# Mutating a minibinder against an anti-sigma factor antagonist

The target is an anti-sigma factor antagonist from Halanaerobiales.

Target sequence: MINEPLKISLEANKAVIKFEGEVNFENSNQLKEKVKAELITNEEVDVLIIDLAQVSYLDSSGVGLLLSLFKFMQKRDGSLKVVNPNAKLKRVFDVTKMREIIPVFTDLDKALAES

Starting binder sequence: SSEEEEEERSERNASLLRLLDRLERVFEERKERLARSGNPEDQEIIRNIEAILEEIRELKEMIRRRMRA

A model of the two together, with the target as the first chain:
């Protein structure tokens, strides 16, 4: 279980949330609810960026988490972007076709500039 | 023009539905393969895939409602 608060950076209509370690069956639901709680508190956020630079592992439960966040952002006419996945995570996104729906960047500055 | 913006939004929604259809098939095929093997250790993975499929289906319905409105 994740006991630490989310690392979030807010600027105007954009939020950057850094995930760390692993995203797996044990923590994906808690992580999802923590992110949603931040978005509920910050209704002005319509661009959500998930930074995966410190994520070493992500499985199908992590894909489900990202799809759930994508759905949440779609409800407010916003967008979800993902940045800095390692090669292993990129392979997961490729085989699941997630990249066709959720844009993936290798540079946080580019993700911030595009909206 | 606002008519061109509406056309672009409608096409984006249609494109998103097609992408979600493909994603749904990927996860359905994976679930079927795991179920056919009959490995009891895969039950938690199958439940997670079912949750993913439910998210995809809810997304598709939300987008369809937008296109009807």
């Amino acid at each position: 279980m994740i006991n630490e608060p989310l690392k979030i950076s807010l600027e105007a209509n954009k939020a950057v949330i850094k995930f760390e370690g692993e995203v797996n069956f044990e923590n994906s639901n808690q992580l999802k609810e923590k992110v949603k709680a931040e978005l509920i508190t910050n209704e002005e956020v319509d661009v959500l960026i998930i930074d995966l630079a410190q994520v070493s592992y992500l499985d199908s439960s992590g894909v489900g988490l990202l799809l759930s966040l994508f759905k949440f952002m779609q409800k407010r006419d916003g967008s979800l972007k993902v940045v800095n996945p390692n090669a292993k995570l990129k392979r997961v996104f490729d085989v699941t076709k997630m990249r066709e729906i959720i844009p993936v960047f290798t540079d946080l500055d580019k993700a911030l500039a595009e909206s | 023009s606002s008519e061109e913006e509406e056309e672009e939004r409608s096409e984006r929604n249609a494109s998103l539905l097609r992408l979600l259809d493909r994603l749904e098939r990927v996860f359905e095929e994976r679930k079927e393969r795991l179920a056919r093997s009959g490995n009891p250790e895969d039950q938690e993975i199958i439940r997670n895939i079912e949750a993913i499929l439910e998210e995809i289906r809810e997304l598709k319905e939300m987008i369809r409602r937008r296109m009807r409105a």

Every structure here, and every judgment of how a change affects binding, is computed rather than measured.

1. If we introduce F27L, E44R and M62E, should we expect the binder to improve? No, expect a steep decline. In the starting design, our first incumbent, Phe27 on helix 1 rests against the target's Val63 and Thr96. On helix 2, Glu44 meets target Phe25, and Met62 meets target Gln74 and Lys75. The mutant cannot be placed reliably on the target, and no single mutation can be blamed.

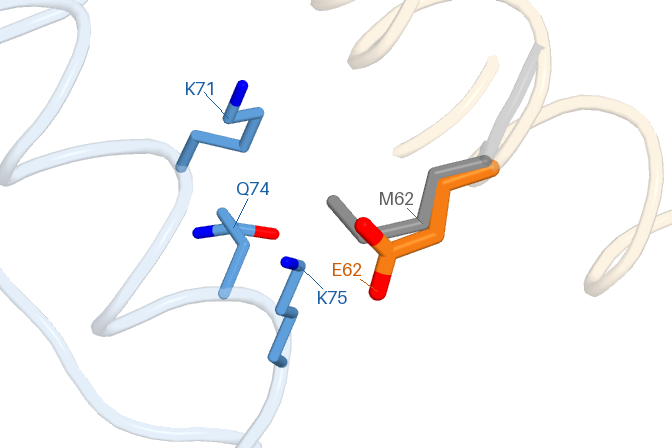
M62E laid onto the incumbent's pose, with the old side chain gray, the new one orange, and target Lys71, Gln74 and Lys75 blue. Only one of the repeated predictions is pictured each time, with dashes for its possible hydrogen bonds; the text counts only contacts that most of the models share.

2. What do L23I and M62S do to affinity for the target? They are predicted to lower it. The binder's Leu23, on helix 1, sits among target Leu67, Lys97 and Ile101. Isoleucine branches closer to the backbone and may fit there poorly, while serine lacks the reach of Met62. With no dependable model of the mutant complex, both explanations are tentative.

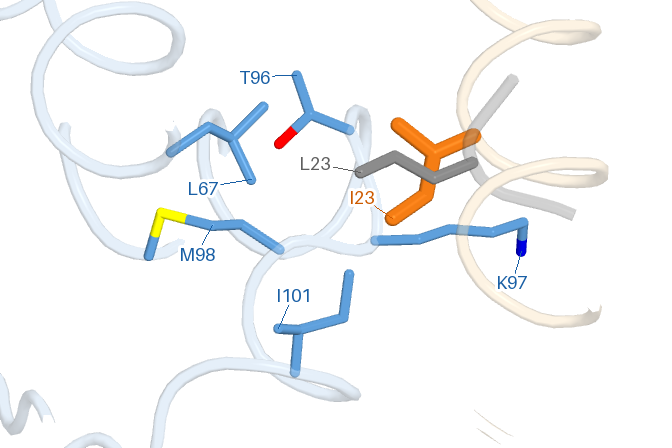
L23I among target Leu67, Thr96, Lys97, Met98 and Ile101.

3. Is the E55S mutant better, worse or tied? Far worse, by prediction. Glu55, on binder helix 2, hydrogen-bonds to target Ser68 and forms a salt bridge with target Lys71. The mutant's placement is uncertain, but short, neutral serine cannot make a salt bridge, which suggests that this site favors a long acidic side chain.

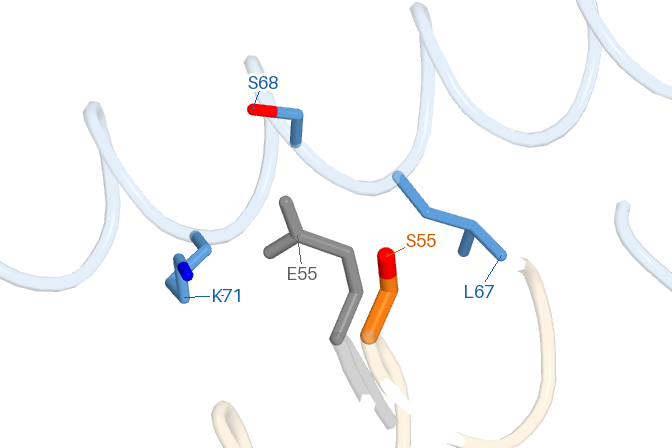
E55S near target Leu67, Ser68 and Lys71.

4. Does combining L20G and N48T raise, lower or preserve binding? It lowers computed binding. Leu20 on binder helix 1 touches target Ile101, while Asn48 on helix 2 lies against target Phe25 and Ser61 and hydrogen-bonds to Ser60. Glycine removes a hydrophobic side chain, and threonine is generally a poor helix former. Either could matter, but no trustworthy pose emerges.

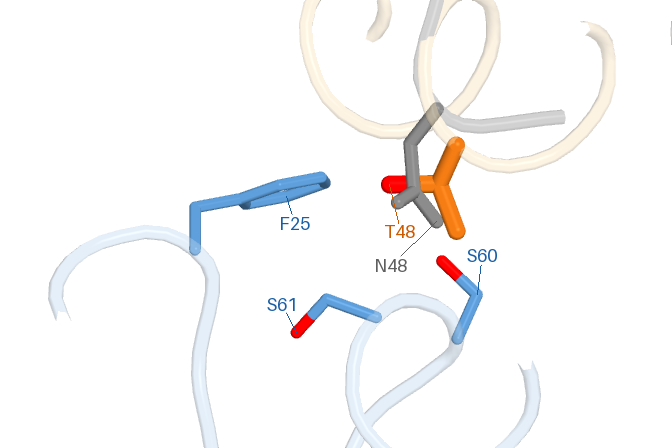
N48T laid onto the incumbent's pose, with target Phe25, Ser60 and Ser61.

5. Would L23I, E44V and E55W make the binder better? Probably not; it looks far worse, and how it would dock is unclear. Bulky, uncharged tryptophan cannot reproduce the salt bridge from binder Glu55 to target Lys71. That agrees with E55S, though the branched replacements at binder positions 23 and 44 may also contribute.

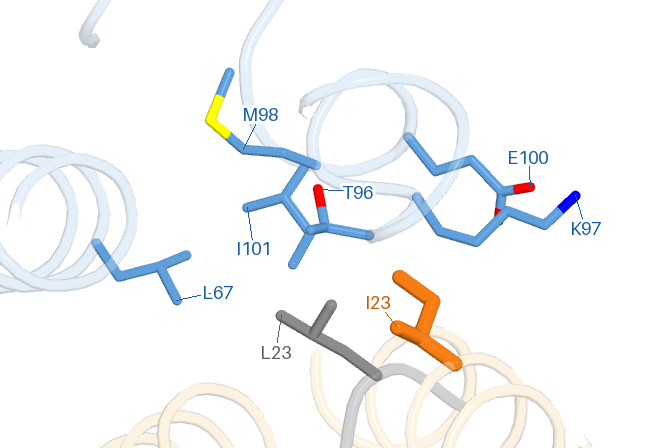
L23I with target Leu67, Lys97, Glu100 and Ile101 among its surroundings.

6. Is binding enhanced by E44Q with E55D? No, it is predicted to diminish. The binder's Gln44 leaves target Phe25, and Asp55 keeps the salt bridge to target Lys71 but loses Ser68. Elsewhere, contacts with target Lys97 and Ser60 drop away. Charge alone may be insufficient at position 55, although the shortening is not tested separately.

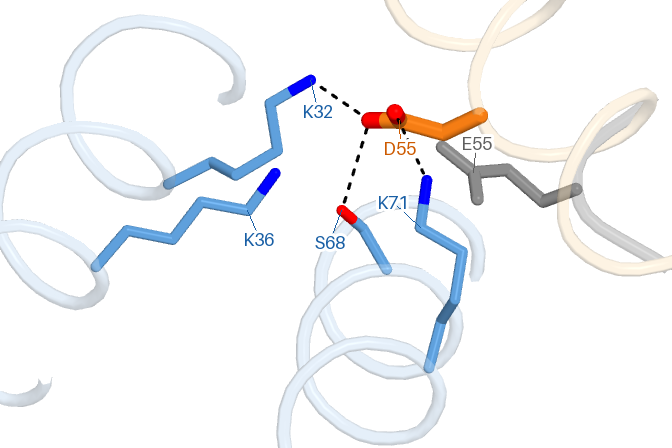
E55D with target Lys32, Lys36, Ser68 and Lys71.

7. If we introduce L20F, N48V and L59H, should we expect improvement? No, expect a large decline. Leu59, on binder helix 2, lies against target Phe70 and Lys71, where histidine may be too polar. The mutant also adds bulk at position 20 and removes the amide at 48. Its binding geometry is too uncertain to separate these effects.

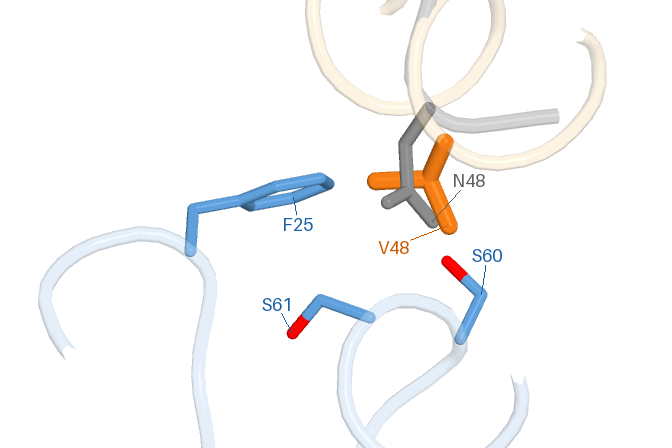
N48V laid onto the incumbent's pose, beside target Phe25, Ser60 and Ser61.

8. What does R30H do to affinity? Nothing meaningful; predicted affinity holds steady, and the incumbent stays. Neither side chain at this helix 1 position keeps a lasting contact with the target. Binder Ile45 loses target Phe25 and binder Ile56 loses target Leu67, apparently at little cost.

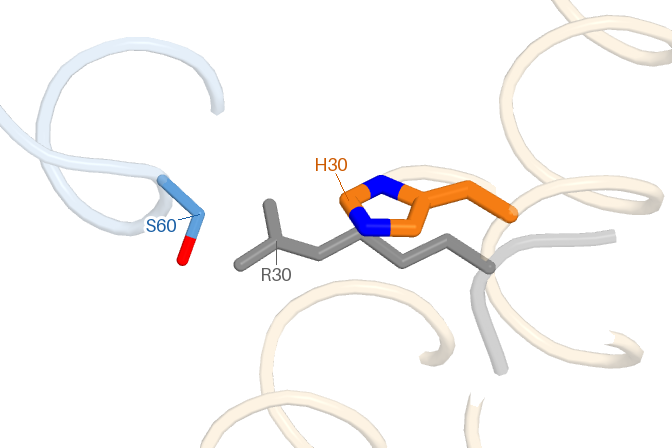
R30H shown with target Ser60.

9. Does L59E come out better, worse or tied? Much worse, in the computation, with no reliable pose. The binder's Leu59 covers target Phe70 and Lys71. Glutamate might seem a natural partner for the lysine, but the likely price is lost hydrophobic packing and a charge pressed against an aromatic ring.

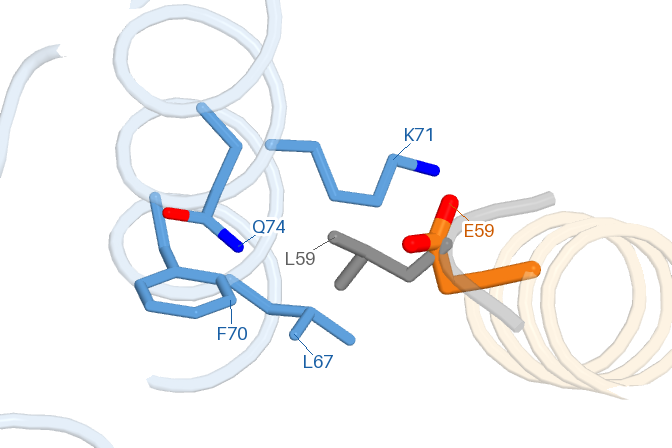
L59E facing target Leu67, Phe70, Lys71 and Gln74.

10. Does M62Q raise, lower or preserve binding? It lowers predicted binding. The binder's Met62 lies along target Gln74 and Lys75, whose side chains have hydrocarbon stems beneath their polar tips. Glutamine is about as long as methionine, so its polarity is the plausible problem, though the mutant complex is too uncertain to confirm this.

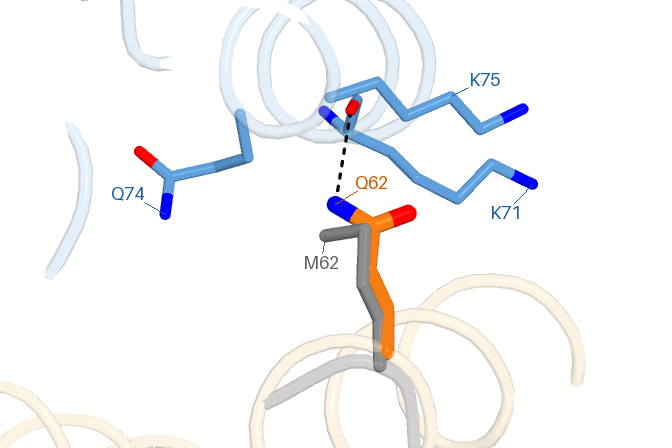
M62Q beside target Lys71, Gln74 and Lys75.

11. Would L19G make the binder better? Probably, yes; it looks far better and becomes the incumbent. On binder helix 1, Leu19 presses against target Glu100, whereas Gly19 only grazes Glu100 and Ile101. Binder Arg22 now packs against Glu100, and binder Leu23 and Val26 reach target Thr96, although Asn48 loses its hydrogen bond to the target's Ser60 backbone. Glycine usually destabilizes helices, but removing bulk beside an acidic residue may let this helix settle closer.

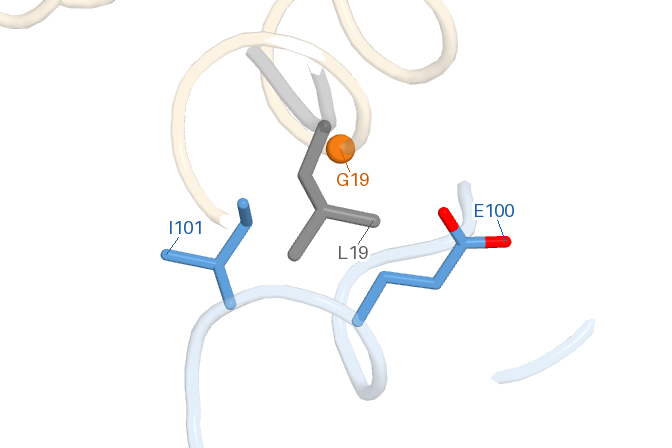
L19G opposite target Glu100 and Ile101.

12. Is binding enhanced by R22H, N48R and M62Y? No, modelled binding is diminished. On binder helix 1, His22 touches target Lys97 and Glu100, but offers the latter a hydrogen bond in place of Arg22's salt bridge. Binder Arg48 reaches target Phe25, where the incumbent's Asn48 has no consistent contact, and Tyr62 hydrogen-bonds to the target's Gln74 backbone. The lost charge pair may outweigh these gains.

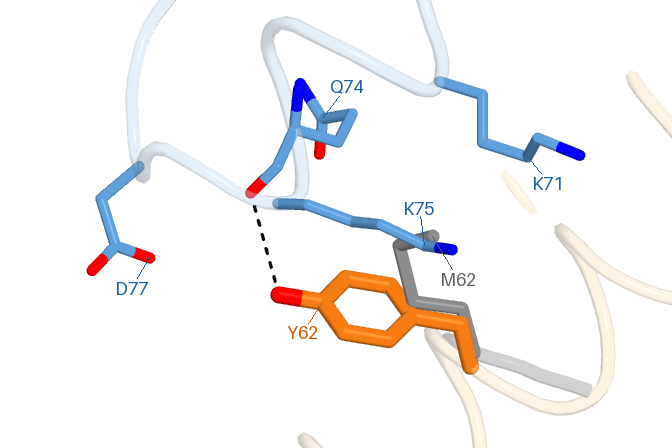
M62Y with target Lys71, Gln74, Lys75 and Asp77.

13. If we introduce I52G, E55Q and L59M, should we expect improvement? No, expect a decline. On binder helix 2, Gly52 gives up isoleucine's packing against target Ser60 and Gly64. Gln55 still touches target Ser68 but loses both the hydrogen bond to it and the salt bridge to Lys71, while Met59 keeps leucine's partners. The missing charge is a reasonable suspect, given E55S, but is not isolated here.

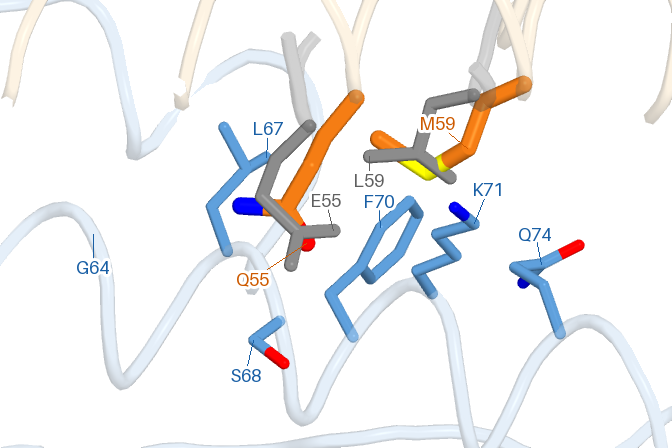
E55Q and L59M with target Gly64, Leu67, Ser68, Phe70, Lys71 and Gln74.

14. What do L23M and M62F do to affinity? They raise predicted affinity, and both enter the incumbent. The binder's Met23 keeps target Leu67, Lys97 and Met98 and trades Thr96 for Ile101; binder Val26 also loses Thr96. Phe62 covers target Gln74 and Lys75, where Met62 meets Lys71 and Gln74. A flexible chain may suit the hydrophobic patch, and a nonpolar ring the side-chain stems, but the credit cannot be divided.

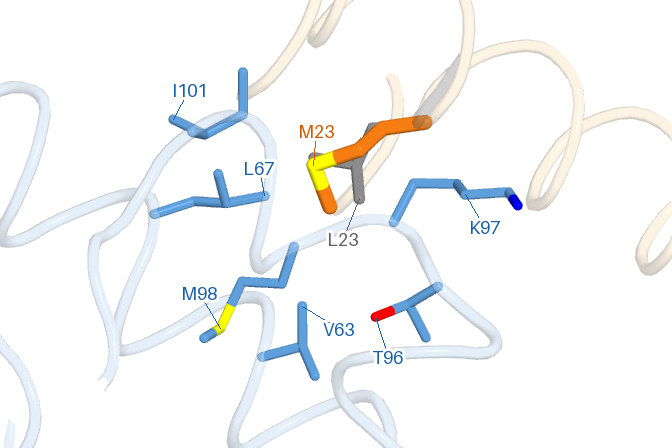
L23M among target Val63, Leu67, Thr96, Lys97, Met98 and Ile101.

15. Is the mutant with S15R, E24Q and R47I better, worse or tied? A predicted tie, so the incumbent stays. Binder positions 15 and 24 on helix 1 and 47 on helix 2 make no persistent target contact before or after, which probably explains their tolerance.

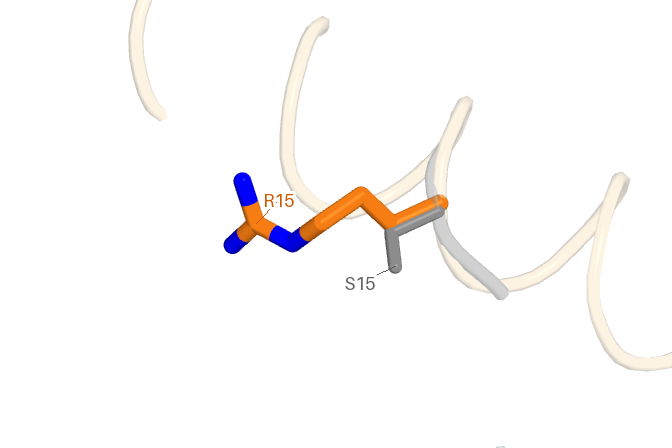
S15R, with no target residue close enough to draw.

16. Do N48A, I52A and E58K together raise, lower or preserve binding? They raise computed binding and are carried forward. On binder helix 2, Ala48 skims target Phe25, as Asn48 does, along with Asp59, Ser60 and Ser61. Ala52 keeps contact with target Ser60, and Lys58 forfeits Glu58's salt bridge to target Lys71. Binder Glu55 switches its salt bridge from Lys71 to target Lys32, and binder Arg47 replaces Glu44 against Phe25. Smaller side chains may let the helix reseat, even though binder Met23 loses target Ile101.

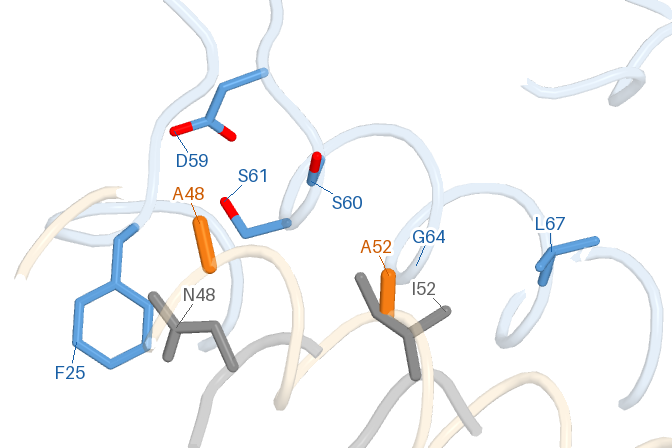
I52A and N48A with target Phe25, Asp59, Ser60, Ser61, Gly64 and Leu67.

17. Would V26I and E44G make the binder better? Probably not; it looks unchanged, and neither is kept. On binder helix 1, Ile26 adds target Thr96 to valine's contact with Lys97. Gly44 removes the like-charge pairing of binder Glu44 with target Glu26. Both sound helpful, so the contacts do not explain the tie.

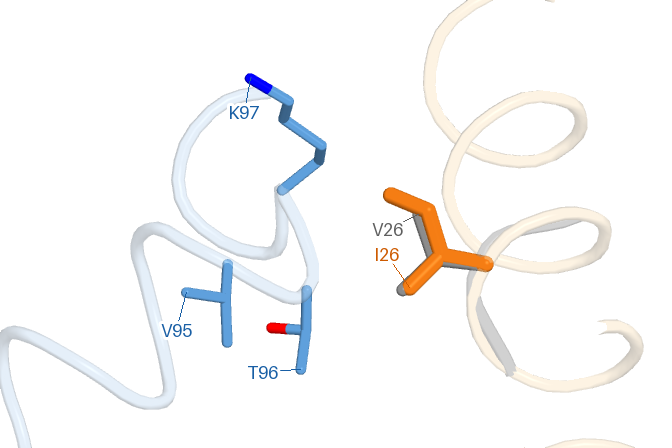
V26I beside target Val95, Thr96 and Lys97.

18. Is binding enhanced by S2T? No, it is predicted to be essentially unaltered, and the incumbent stands. This conservative swap lies at the start of binder helix 1, where neither residue engages the target.

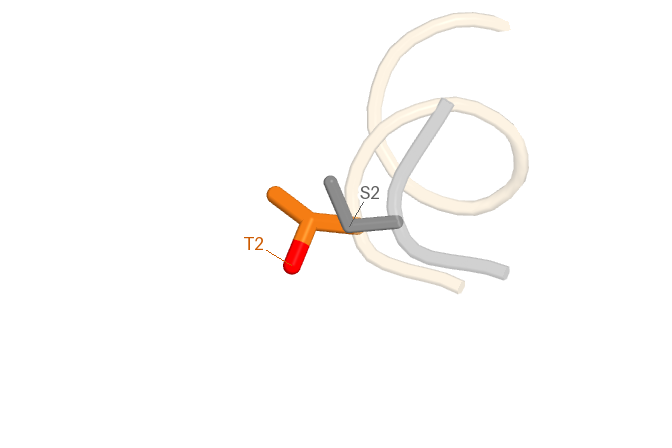
S2T, with no target residue near enough to show.

19. If we introduce V26I alone, should we expect improvement? No, expect no meaningful change. Binder Ile26 again touches target Thr96 as well as Lys97, and Val26 is retained. This suggests that E44G is not masking a benefit in mutant 17: an added contact need not improve predicted binding.

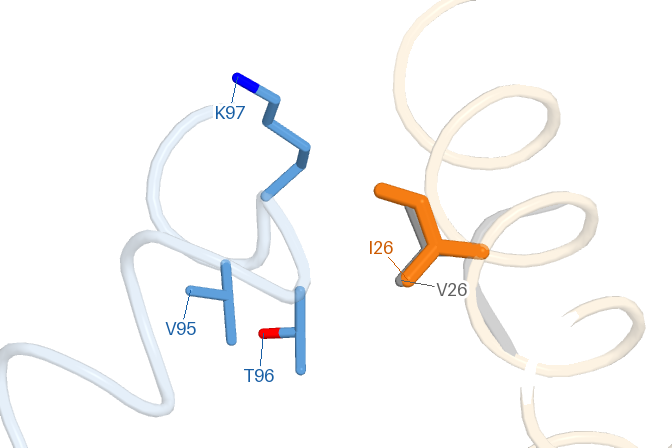
V26I with target Val95, Thr96 and Lys97.

The best design overall is mutant 16, which carries L19G, L23M, N48A, I52A, E58K and M62F. It is predicted to bind far better than the starting design, and its interface is modelled with confidence.

Final binder sequence: SSEEEEEERSERNASLLRGLDRMERVFEERKERLARSGNPEDQEIIRAIEAALEEIRKLKEFIRRRMRA

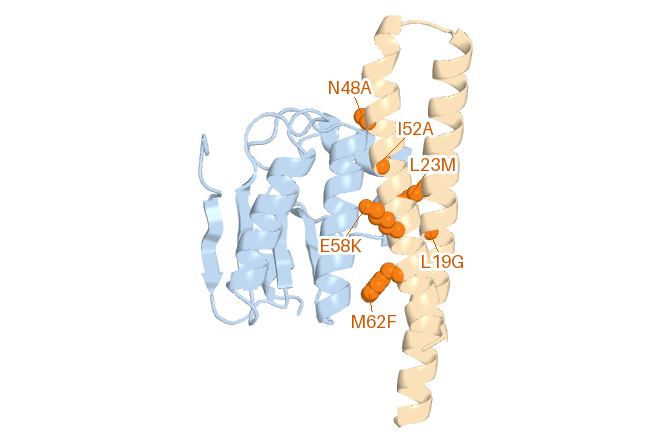
The whole final complex, with the target pale blue, the binder pale orange, and side chains that differ from the start as orange spheres.

The predictions favor a binder that lays hydrophobic side chains from both helices across the target's nonpolar surface. On helix 1, Leu16 and Leu20 cover target Ile101, Met23 meets target Leu67, Lys97 and Met98, and Phe27 meets target Ser60, Val63 and Thr96. On helix 2, Ile56 rests on target Leu67, Leu59 on target Phe70 and Lys71, and Phe62 along target Lys71, Gln74 and Lys75. Of these positions, only 59 and 62 are tested singly.

Around that core, the favored design pairs basic Arg22 with target Glu100, keeps long, acidic Glu55 within reach of target Ser68 and a lysine, and hydrogen-bonds Arg66 to target Gln74. Less bulk can also help: glycine at binder position 19 gives the clearest predicted gain, while the alanines at 48 and 52 are supported only as a set with Lys58.

The predictions argue against an acid at binder position 59, a polar side chain such as glutamine at 62, and leucine's bulk at 19. They also disfavor shortening or neutralizing Glu55 and, less certainly, placing isoleucine at 23 or giving up the charge at 22.